Engineer: This site asks a binder to pair with exposed strand backbone and acidic side chains while also covering proline and aromatic rings. The target is a NIL domain-containing protein from Armatimonadota, and the binder is an antibody Fv.

Target sequence: MALERYTLTFNTLMRNQPILYNLGKKYRLIVTLEKANLSDEAGWVQVAFNGDPDEIQRAVADLNTMGVFVTPIELAPIS

Starting Fv: VH: QITLKESGPTLVKPTQTLTLTCTVSGFSVADYYVHWIRQPPGKALEWLGVILRHGAVRYNAAFMSRLTITKDNSKNQVVLTMNNMDPVDTATYYCARANTEEGYLAYWGQGTLVTVSS VL: DIQMTQSPSSLSASVGDRVTITCKASQDIYNNLAWYQQKPGKAPKLLIYDATNRATGVPDRFSGSGYGTDFTFTISSLQPEDIATYFCQQALIAPYTFGQGTKLEIK

Computed backbone of the complex, before any changes:
């Protein structure tokens, strides 16, 4: 199990697509939305993916194929 | 307390492979991302890439054909390897870690100048 | 890649002056911007994160403002120890990119 965090940036209108929900269905991942800054046309979210490292990499690849920019961000310290 | 230190050769000949080691203290490389950044003399910083906690890597596409970042959790070290060095790769190389409460690079090594020349 | 352009490239000012440096992103980065100070021979030091927040231990004379593509870094009253080069950095979309820097000198 791994916990990795990303900024997902949407340069097109993709909000009416339940992207995070679909990732949680398709991959064996827990997807947590931590921050969001969205408008009608674009924006970004910060998410945490918790799951097998290979599943996380597949989800990231899938997001990239959809035209989502995926940028790793630092996690809060694991105490 | 939190420290990062870059080590490796300071002089490399063109076409050779550069290997730099970032040794960290005050945290585990298993728990935090480590970034590599370089700065050519008198020029802007260039982000090279980042290694995530479980070993996934994100590279700057401009360097990814010759850049490898790996780590050894037991030694608390992150290793940068850059193939086919050229004089334009002369730069100070840094490893860095974010302050996770702020989300940006707050902890930097002192840097090591790598000169690429014949 | 998102290009970050700073202005001016160099600046000379007196102790006590208000200093302003600007940074422009080639596309909307919202508030995903940091400012760093770099003294000669030293690693960068984080001063401002998320465009407006001072990092831990950073004096009140340093501030940042802006949103979207246009950002401003201000030193309200320049001190002798503020001689350095200042960089902006975007953190919205990898690769992280930095401005070319503004070299600040004391008259």
């Amino acid at each position: 199990m791994a916990l990795e965090r990303y900024t997902l940036t949407f340069n097109t209108l993709m909000r009416n697509q339940p992207i995070l929900y679909n990732l949680g269905k398709k991959y064996r991942l827990i997807v947590t939305l931590e921050k969001a800054n969205l408008s009608d046309e674009a924006g970004w979210v910060q998410v945490a993916f918790n799951g097998d490292p290979d599943e996380i990499q597949r989800a990231v690849a899938d997001l990239n194929t959809m035209g989502v920019f995926v940028t790793p961000i630092e996690l809060a310290p694991i105490s | 307390q939190i420290t990062l230190k870059e080590s490796g050769p300071t002089l490399v000949k063109p076409t050779q492979t550069l290997t730099l080691t970032c040794t960290v203290s005050g945290f585990s490389v298993a728990d935090y991302y480590v970034h590599w950044i370089r700065q050519p003399p008198g020029k802007a910083l260039e982000w090279l890439g980042v290694i995530l906690r479980h070993g996934a890597v994100r590279y700057n596409a401009a360097f990814m054909s010759r850049l490898t970042i790996t780590k050894d959790n037991s030694k608390n070290q992150v290793v940068l390897t850059m193939n086919n060095m050229d004089p334009v790769d002369t730069a100070t190389y840094y490893c860095a870690r974010a302050n996770t409460e702020e989300g940006y690079l707050a902890y930097w090594g002192q840097g090591t100048l790598v000169t690429v020349s014949s | 890649d998102i290009q970050m352009t700073q202005s001016p490239s160099s600046l000379s000012a007196s102790v006590g002056d208000r200093v302003t440096i600007t940074c422009k992103a080639s596309q909307d980065i919202y508030n995903n911007l940091a400012w760093y100070q770099q003294k000669p021979g030293k690693a960068p030091k984080l001063l401002i994160y998320d465009a407006t927040n001072r990092a831990t231990g950073v004096p009140d004379r340093f501030s940042g403002s802006g949103y979207g593509t246009d950002f401003t870094f201000t030193i309200s009253s320049l001190q002798p120890e503020d001689i350095a080069t200042y960089f902006c950095q975007q953190a919205l979309i990898a690769p992280y990119t930095f401005g070319q820097g503004t070299k600040l000198e004391i008259k």

How do the two fit together?

Analyst: Every structure and binding effect here is computed, not measured. H: and L: mark the binder's heavy and light chains, and target residues have no prefix. Numbering is sequential along each chain and follows no antibody scheme.

The heavy chain lies over E4 and the stretch from V70 to I78, while the light chain covers T9, W44, F69 and T71. Each variant is compared with the parent sequence, meaning the best design up to that point.

Engineer: Does H:Y32H, in CDR-H1, give better affinity than the starting sequence has?

Analyst: Yes, predicted affinity is better. The tyrosine rests against E74 and P77. Histidine gives up P77 but stays against E74 and adds a hydrogen bond to it, which suggests that this carboxylate benefits from a polar partner. Elsewhere, H:A56 meets Q57, H:V50 leaves P72, and H:Y33 loses its bond to the R5 backbone. The edit enters the parent sequence.

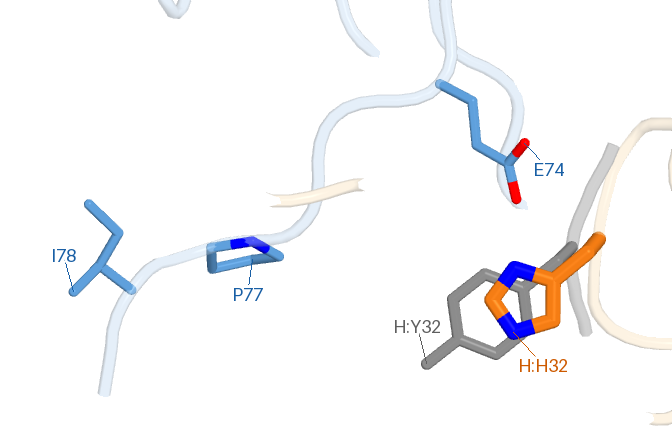
H:Y32H beside E74, P77 and I78, with the old side chain gray, the new one orange and target residues blue. The close-ups each come from a single predicted structure, whose polar contacts are dashed; the description keeps to bonds found in a majority of the models.

Engineer: True or false: H:R53W with H:G103D changes binding very little.

Analyst: False; predicted binding deteriorates sharply. In CDR-H2, H:R53 forms a salt bridge with E4 and a hydrogen bond to the backbone of target L3. In CDR-H3, H:G103 only grazes E74 and L75. The variant has no reliable pose. Tryptophan removes a positive charge and aspartate adds a negative one near an acidic surface, so either could be responsible.

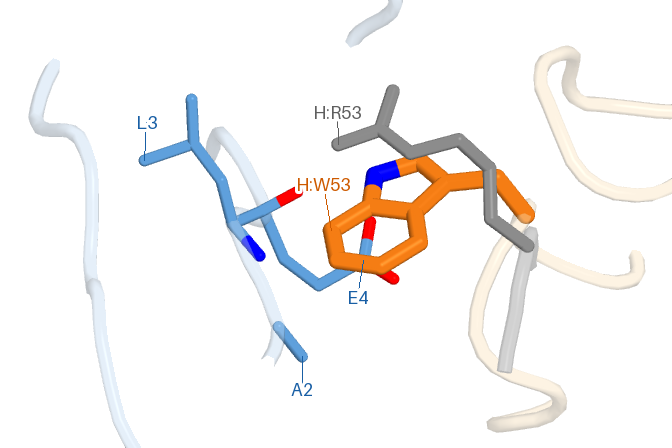
H:R53W overlaid on the parent's pose, near target A2, L3 and E4.

Engineer: Does H:R58G cost us anything in binding?

Analyst: Yes, a great deal of predicted binding is lost. This CDR-H2 arginine donates a hydrogen bond to the V70 backbone and lies against P72. Glycine has no side chain for either job, which may be why the variant cannot be placed on the target with confidence.

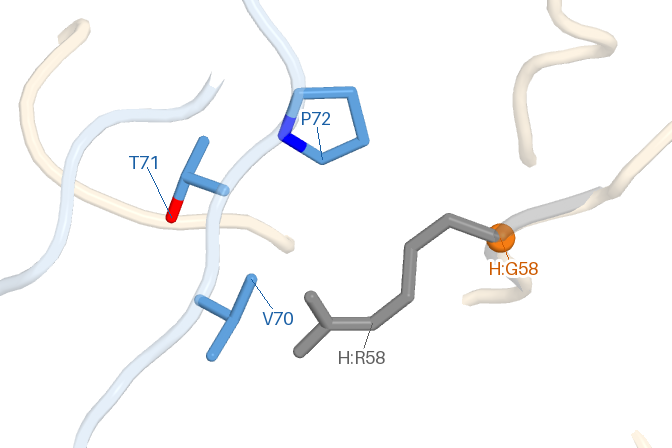
H:R58G overlaid on the parent's pose, near V70, T71 and P72.

Engineer: Classify H:Y33F together with H:R58L: enhancing, neutral or detrimental?

Analyst: Strongly detrimental in the prediction, with no dependable pose. H:Y33 sits among E4, P72, I73 and E74 and hydrogen-bonds to E4 and the I73 backbone. Phenylalanine keeps the ring without the hydroxyl, while leucine cannot reproduce the arginine's bond to V70. Lost polar contacts are a plausible cause, though the edits' shares are unknown.

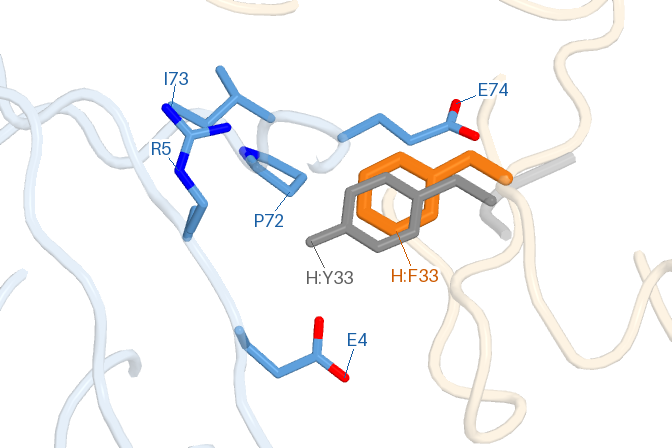
H:Y33F among E4, R5, P72, I73 and E74.

Engineer: Is H:T100S, in CDR-H3, a gain-of-affinity substitution?

Analyst: No, computed affinity is about unchanged. Serine loses the threonine's packing against E74 and A76 but keeps the main-chain hydrogen bond to A76. Elsewhere, H:Y33 regains the R5 backbone, H:V50 returns to P72, the H:R53 backbone bonds to E4, and H:A56 leaves Q57. The threonine methyl seems dispensable, but the parent sequence stays as it is.

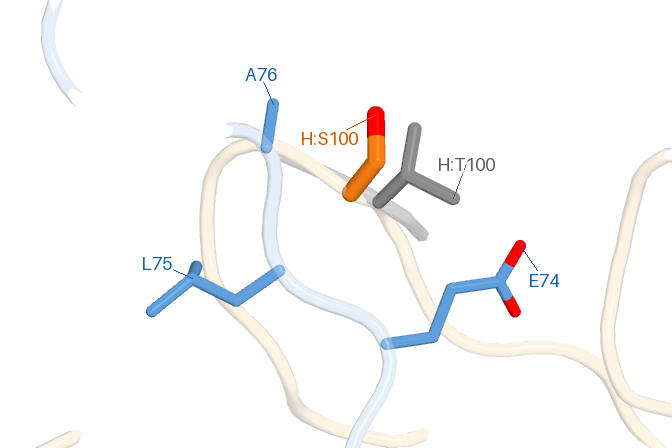
H:T100S beside E74, L75 and A76.

Engineer: What happens to binding in the variant with H:R97Y and H:N99F?

Analyst: It is predicted to fall steeply. Both original CDR-H3 residues merely brush E74, and the variant yields no trustworthy complex, so direct contacts do not explain the drop. The aromatic rings might distort the loop, or losing a positive charge near E74 might matter.

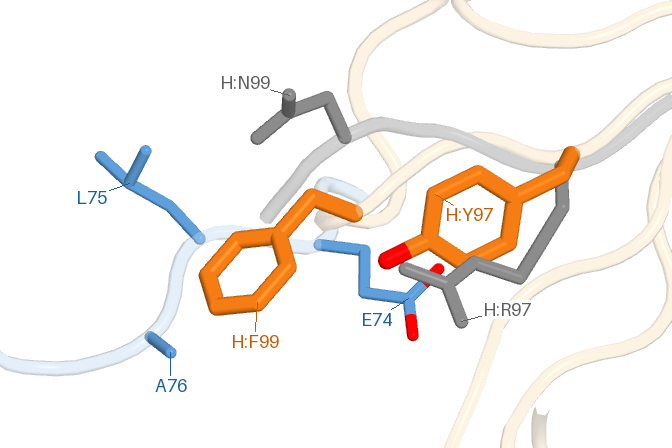
H:R97Y and H:N99F overlaid on the parent's pose, near E74, L75 and A76.

Engineer: Does H:L52F give better affinity than the parent sequence has?

Analyst: No, far poorer predicted affinity. This CDR-H2 leucine fits against E4, Y6 and P72, and with phenylalanine no convincing pose emerges. Since both side chains are hydrophobic, the likely trouble is shape: a broad, rigid ring may not fit where a branched chain does.

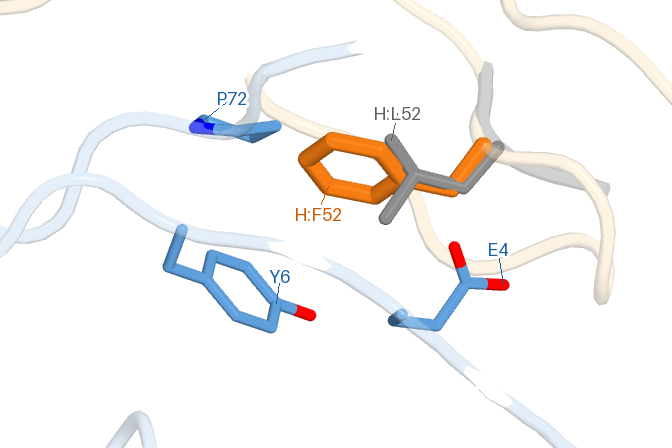
H:L52F overlaid on the parent's pose, near E4, Y6 and P72.

Engineer: True or false: combining H:L52Y and H:T100S makes little difference to binding.

Analyst: False; modelled binding deteriorates badly, and the new contacts cannot be assigned. The serine edit is about neutral alone, so suspicion falls on the tyrosine. As with phenylalanine, an aromatic ring probably crowds the space that leucine fills beside Y6 and P72.

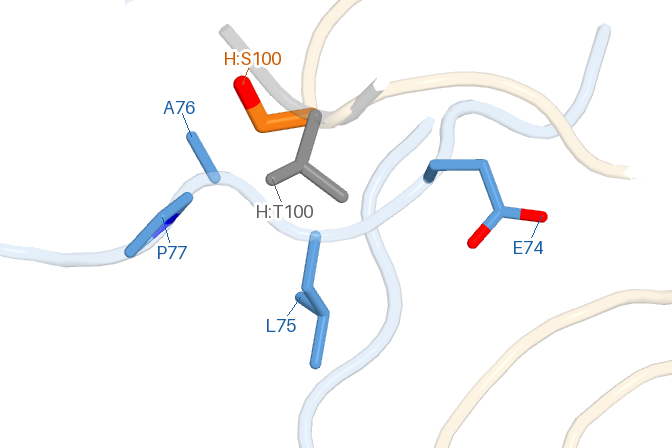
H:T100S beside E74, L75, A76 and P77.

Engineer: Is there any binding cost to H:T100I?

Analyst: Yes, a large predicted loss, with no well-defined pose. Threonine sits against E74 and A76, close enough for the main chains to hydrogen-bond. Serine is tolerated here, whereas isoleucine removes the hydroxyl and adds bulk. The position appears to need something small, polar or both.

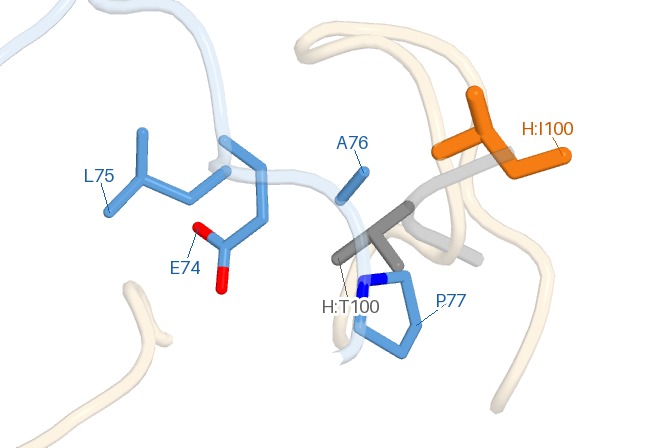
H:T100I beside E74, L75, A76 and P77.

Engineer: Is the effect of L:N32F on affinity enhancing, neutral or detrimental?

Analyst: Enhancing, as modelled. The CDR-L1 asparagine hardly reaches W44, while phenylalanine packs against it. A larger nonpolar ring can cover more of the tryptophan's indole, which plausibly explains the gain. L:N32F joins H:Y32H in the parent sequence.

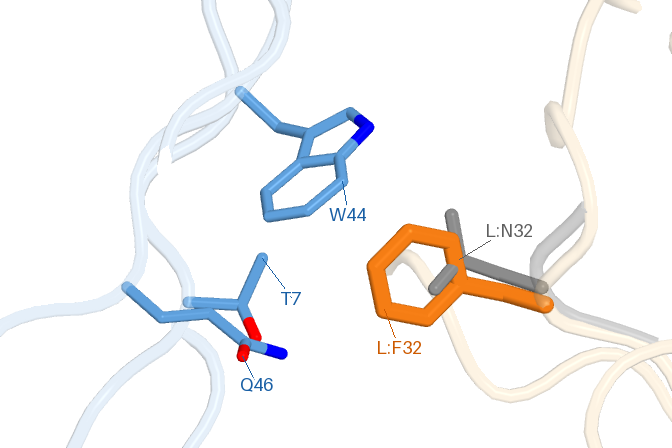
L:N32F near T7, W44 and Q46.

Engineer: Does L:A94Y, in CDR-L3, count as a gain-of-affinity edit?

Analyst: No, expected affinity stays about level. Alanine touches T71 and bonds to it through its own backbone. Tyrosine loses that bond, but lies against T71 and P72 and bonds to the P72 backbone. Meanwhile H:L52 comes off E4 and L:L92 comes off W44. Gains and losses may cancel, and the edit is not kept.

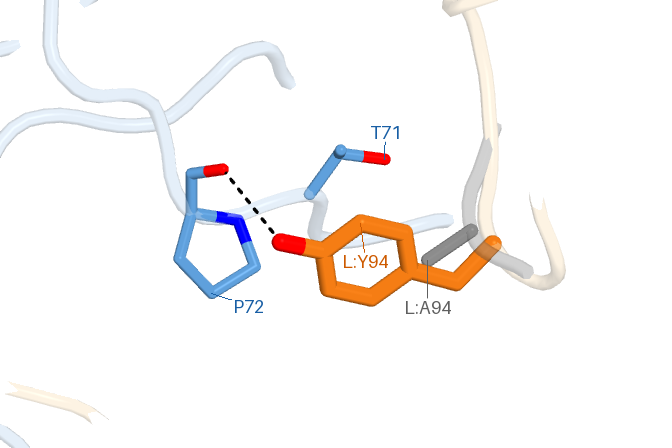
L:A94Y beside T71 and P72.

Engineer: What happens to binding with H:H54Y plus H:T100S?

Analyst: It is predicted to stay put. In CDR-H2, tyrosine preserves the histidine's contacts with A2 and P53 but drops its hydrogen bond to E4. Serine again keeps the main-chain bond to A76 while losing the packing on E74. The histidine's bond seems expendable, perhaps because H:Y33 and H:R53 also engage E4. Neither edit is carried forward.

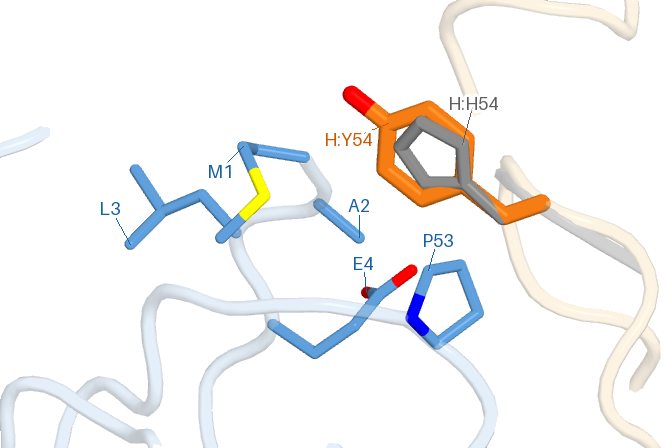
H:H54Y near target M1, A2, L3, E4 and P53.

Engineer: Do H:E102S and L:A94L together give better affinity than the parent sequence has?

Analyst: Yes, better computed affinity. Leucine covers both T71 and P72, although the backbone bond to T71 goes, as do the contacts of H:L52 with E4 and L:L92 with W44. In CDR-H3, serine only skims L75, just as the glutamate does.

Leucine may suit the nonpolar proline ring, and removing a negative charge may ease repulsion from this acidic site. Neither edit is tested alone, and tyrosine reaches P72 without a gain, so the credit stays with the pair. Both enter the parent sequence.

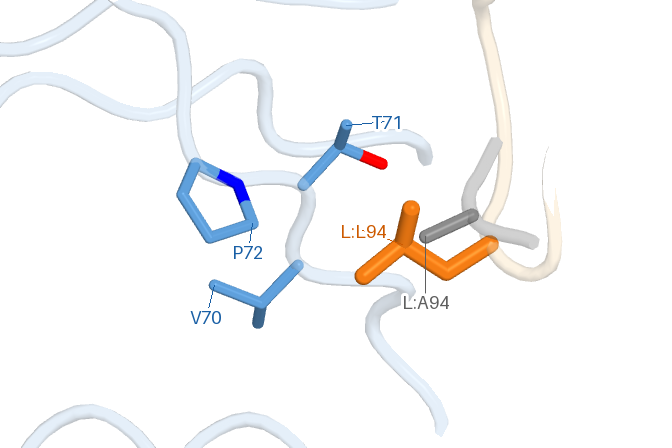
L:A94L beside V70, T71 and P72.

Engineer: True or false: H:Y33N with L:L92T leaves binding much as it is.

Analyst: False; predicted binding deteriorates. Asparagine keeps the backbone bond to E74 and adds a side-chain bond there, but abandons E4, P72 and I73. In CDR-L3, threonine retains the backbone bond to T71 and loses the leucine's contact with T9. H:H54 also leaves P53. The shorter side chains probably cover too little surface, though their effects cannot be separated.

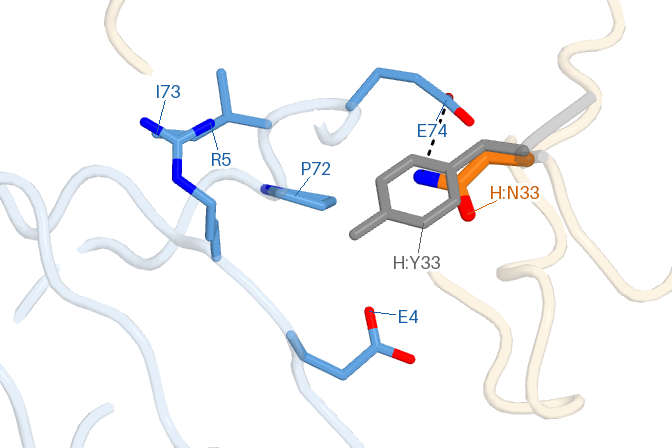
H:Y33N among E4, R5, P72, I73 and E74.

Engineer: Does H:R53M cost us any binding?

Analyst: No appreciable cost; binding holds in the prediction. Methionine makes only glancing contact with target L3, losing both the bond to its backbone and the E4 salt bridge. H:Y33 also loses its bond to E4 and its contact with I73. The contacts do not explain this tolerance. It does suggest that losing the arginine is not enough to account for the H:R53W and H:G103D result. The parent sequence keeps arginine.

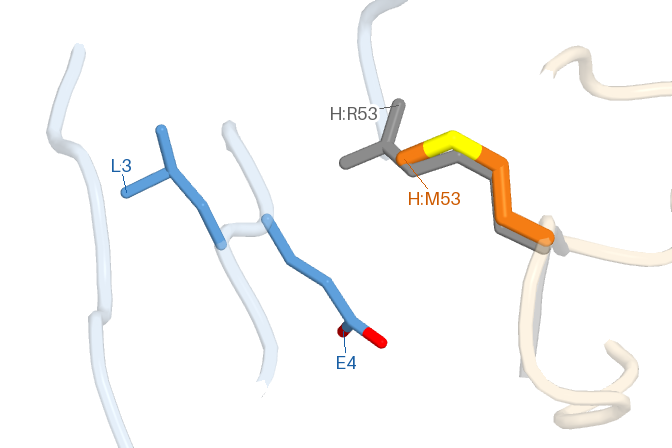
H:R53M beside target L3 and E4.

Engineer: How would you classify H:N99H: enhancing, neutral or detrimental?

Analyst: Neutral, by prediction. Asparagine and histidine both sit at the fringe of E74, so little changes at the interface. A modest polar ring appears to fit, which leaves open whether phenylalanine alone would. The edit is not adopted.

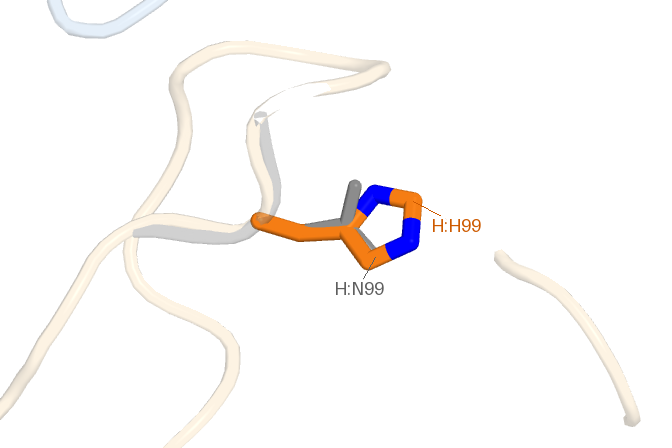
H:N99H, with no target residue close enough to be drawn.

Engineer: Is H:R97K a gain-of-affinity substitution?

Analyst: No, modelled affinity is essentially unchanged. Lysine, like arginine, scarcely meets E74, and elsewhere L:Y96 gains contact with T71. Keeping a long, positively charged side chain may be why the exchange is tolerated. Arginine remains in the parent sequence.

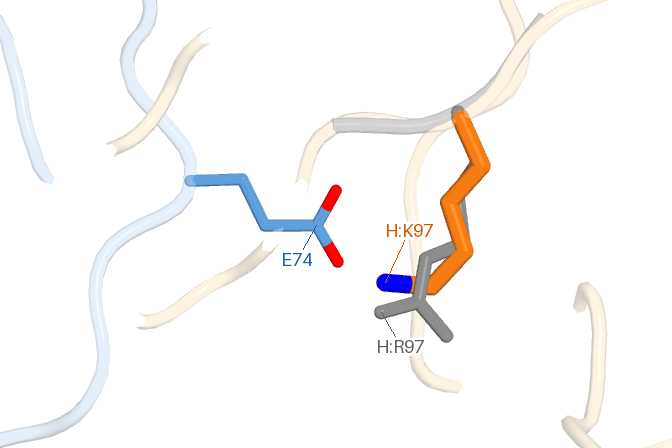
H:R97K near E74.

Engineer: Which design comes out best overall?

Analyst: The one carrying H:Y32H, H:E102S, L:N32F and L:A94L. Its predicted binding is far better than that of the starting Fv, and its interface is modelled with confidence.

Final Fv: VH: QITLKESGPTLVKPTQTLTLTCTVSGFSVADHYVHWIRQPPGKALEWLGVILRHGAVRYNAAFMSRLTITKDNSKNQVVLTMNNMDPVDTATYYCARANTESGYLAYWGQGTLVTVSS VL: DIQMTQSPSSLSASVGDRVTITCKASQDIYNFLAWYQQKPGKAPKLLIYDATNRATGVPDRFSGSGYGTDFTFTISSLQPEDIATYFCQQALILPYTFGQGTKLEIK

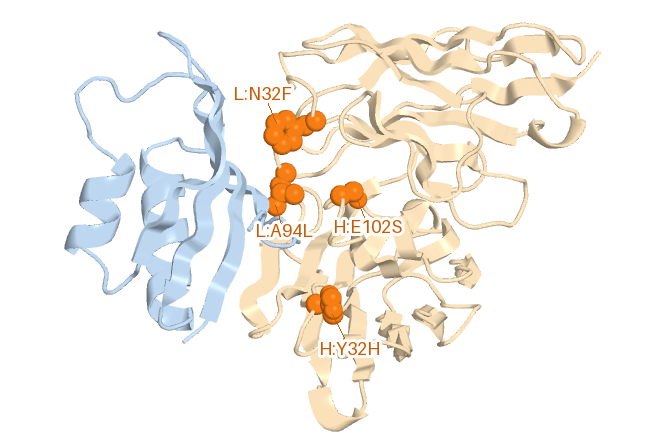
The whole final complex, with the target pale blue, the binder pale orange and side chains that differ from the start as orange spheres.

Engineer: What does this target want from a binder?

Analyst: Around the acidic residues and exposed backbone, the predictions favor hydrogen-bonding side chains: H:H32 at E74, H:Y33 spanning E4 and P72 through E74, and H:R58 reaching the V70 backbone. Beside them, they favor leucine at H:52 against P72, and a small hydroxyl-bearing residue at H:100, where the main chain pairs with A76.

On the light chain, they favor nonpolar cover, most clearly L:F32 on W44, which also meets T7 in the final complex. L:L92 and L:I93 lie over T9, and L:L94 over T71 and P72 is favored in combination with H:S102. L:Y30 and L:Y67 bond to the G43 backbone and N37 respectively, but their importance is untested.

The predictions argue against aromatic rings at H:52, isoleucine at H:100 and removing the H:R58 side chain. Paired edits also cast doubt on shortening H:Y33 and L:L92, placing large aromatics at H:97 and H:99, and combining H:W53 with H:D103. By contrast, either H:R53 or H:H54 can give up its bond to E4 at little predicted cost, so a contact seen in a model is not necessarily one the interface depends on.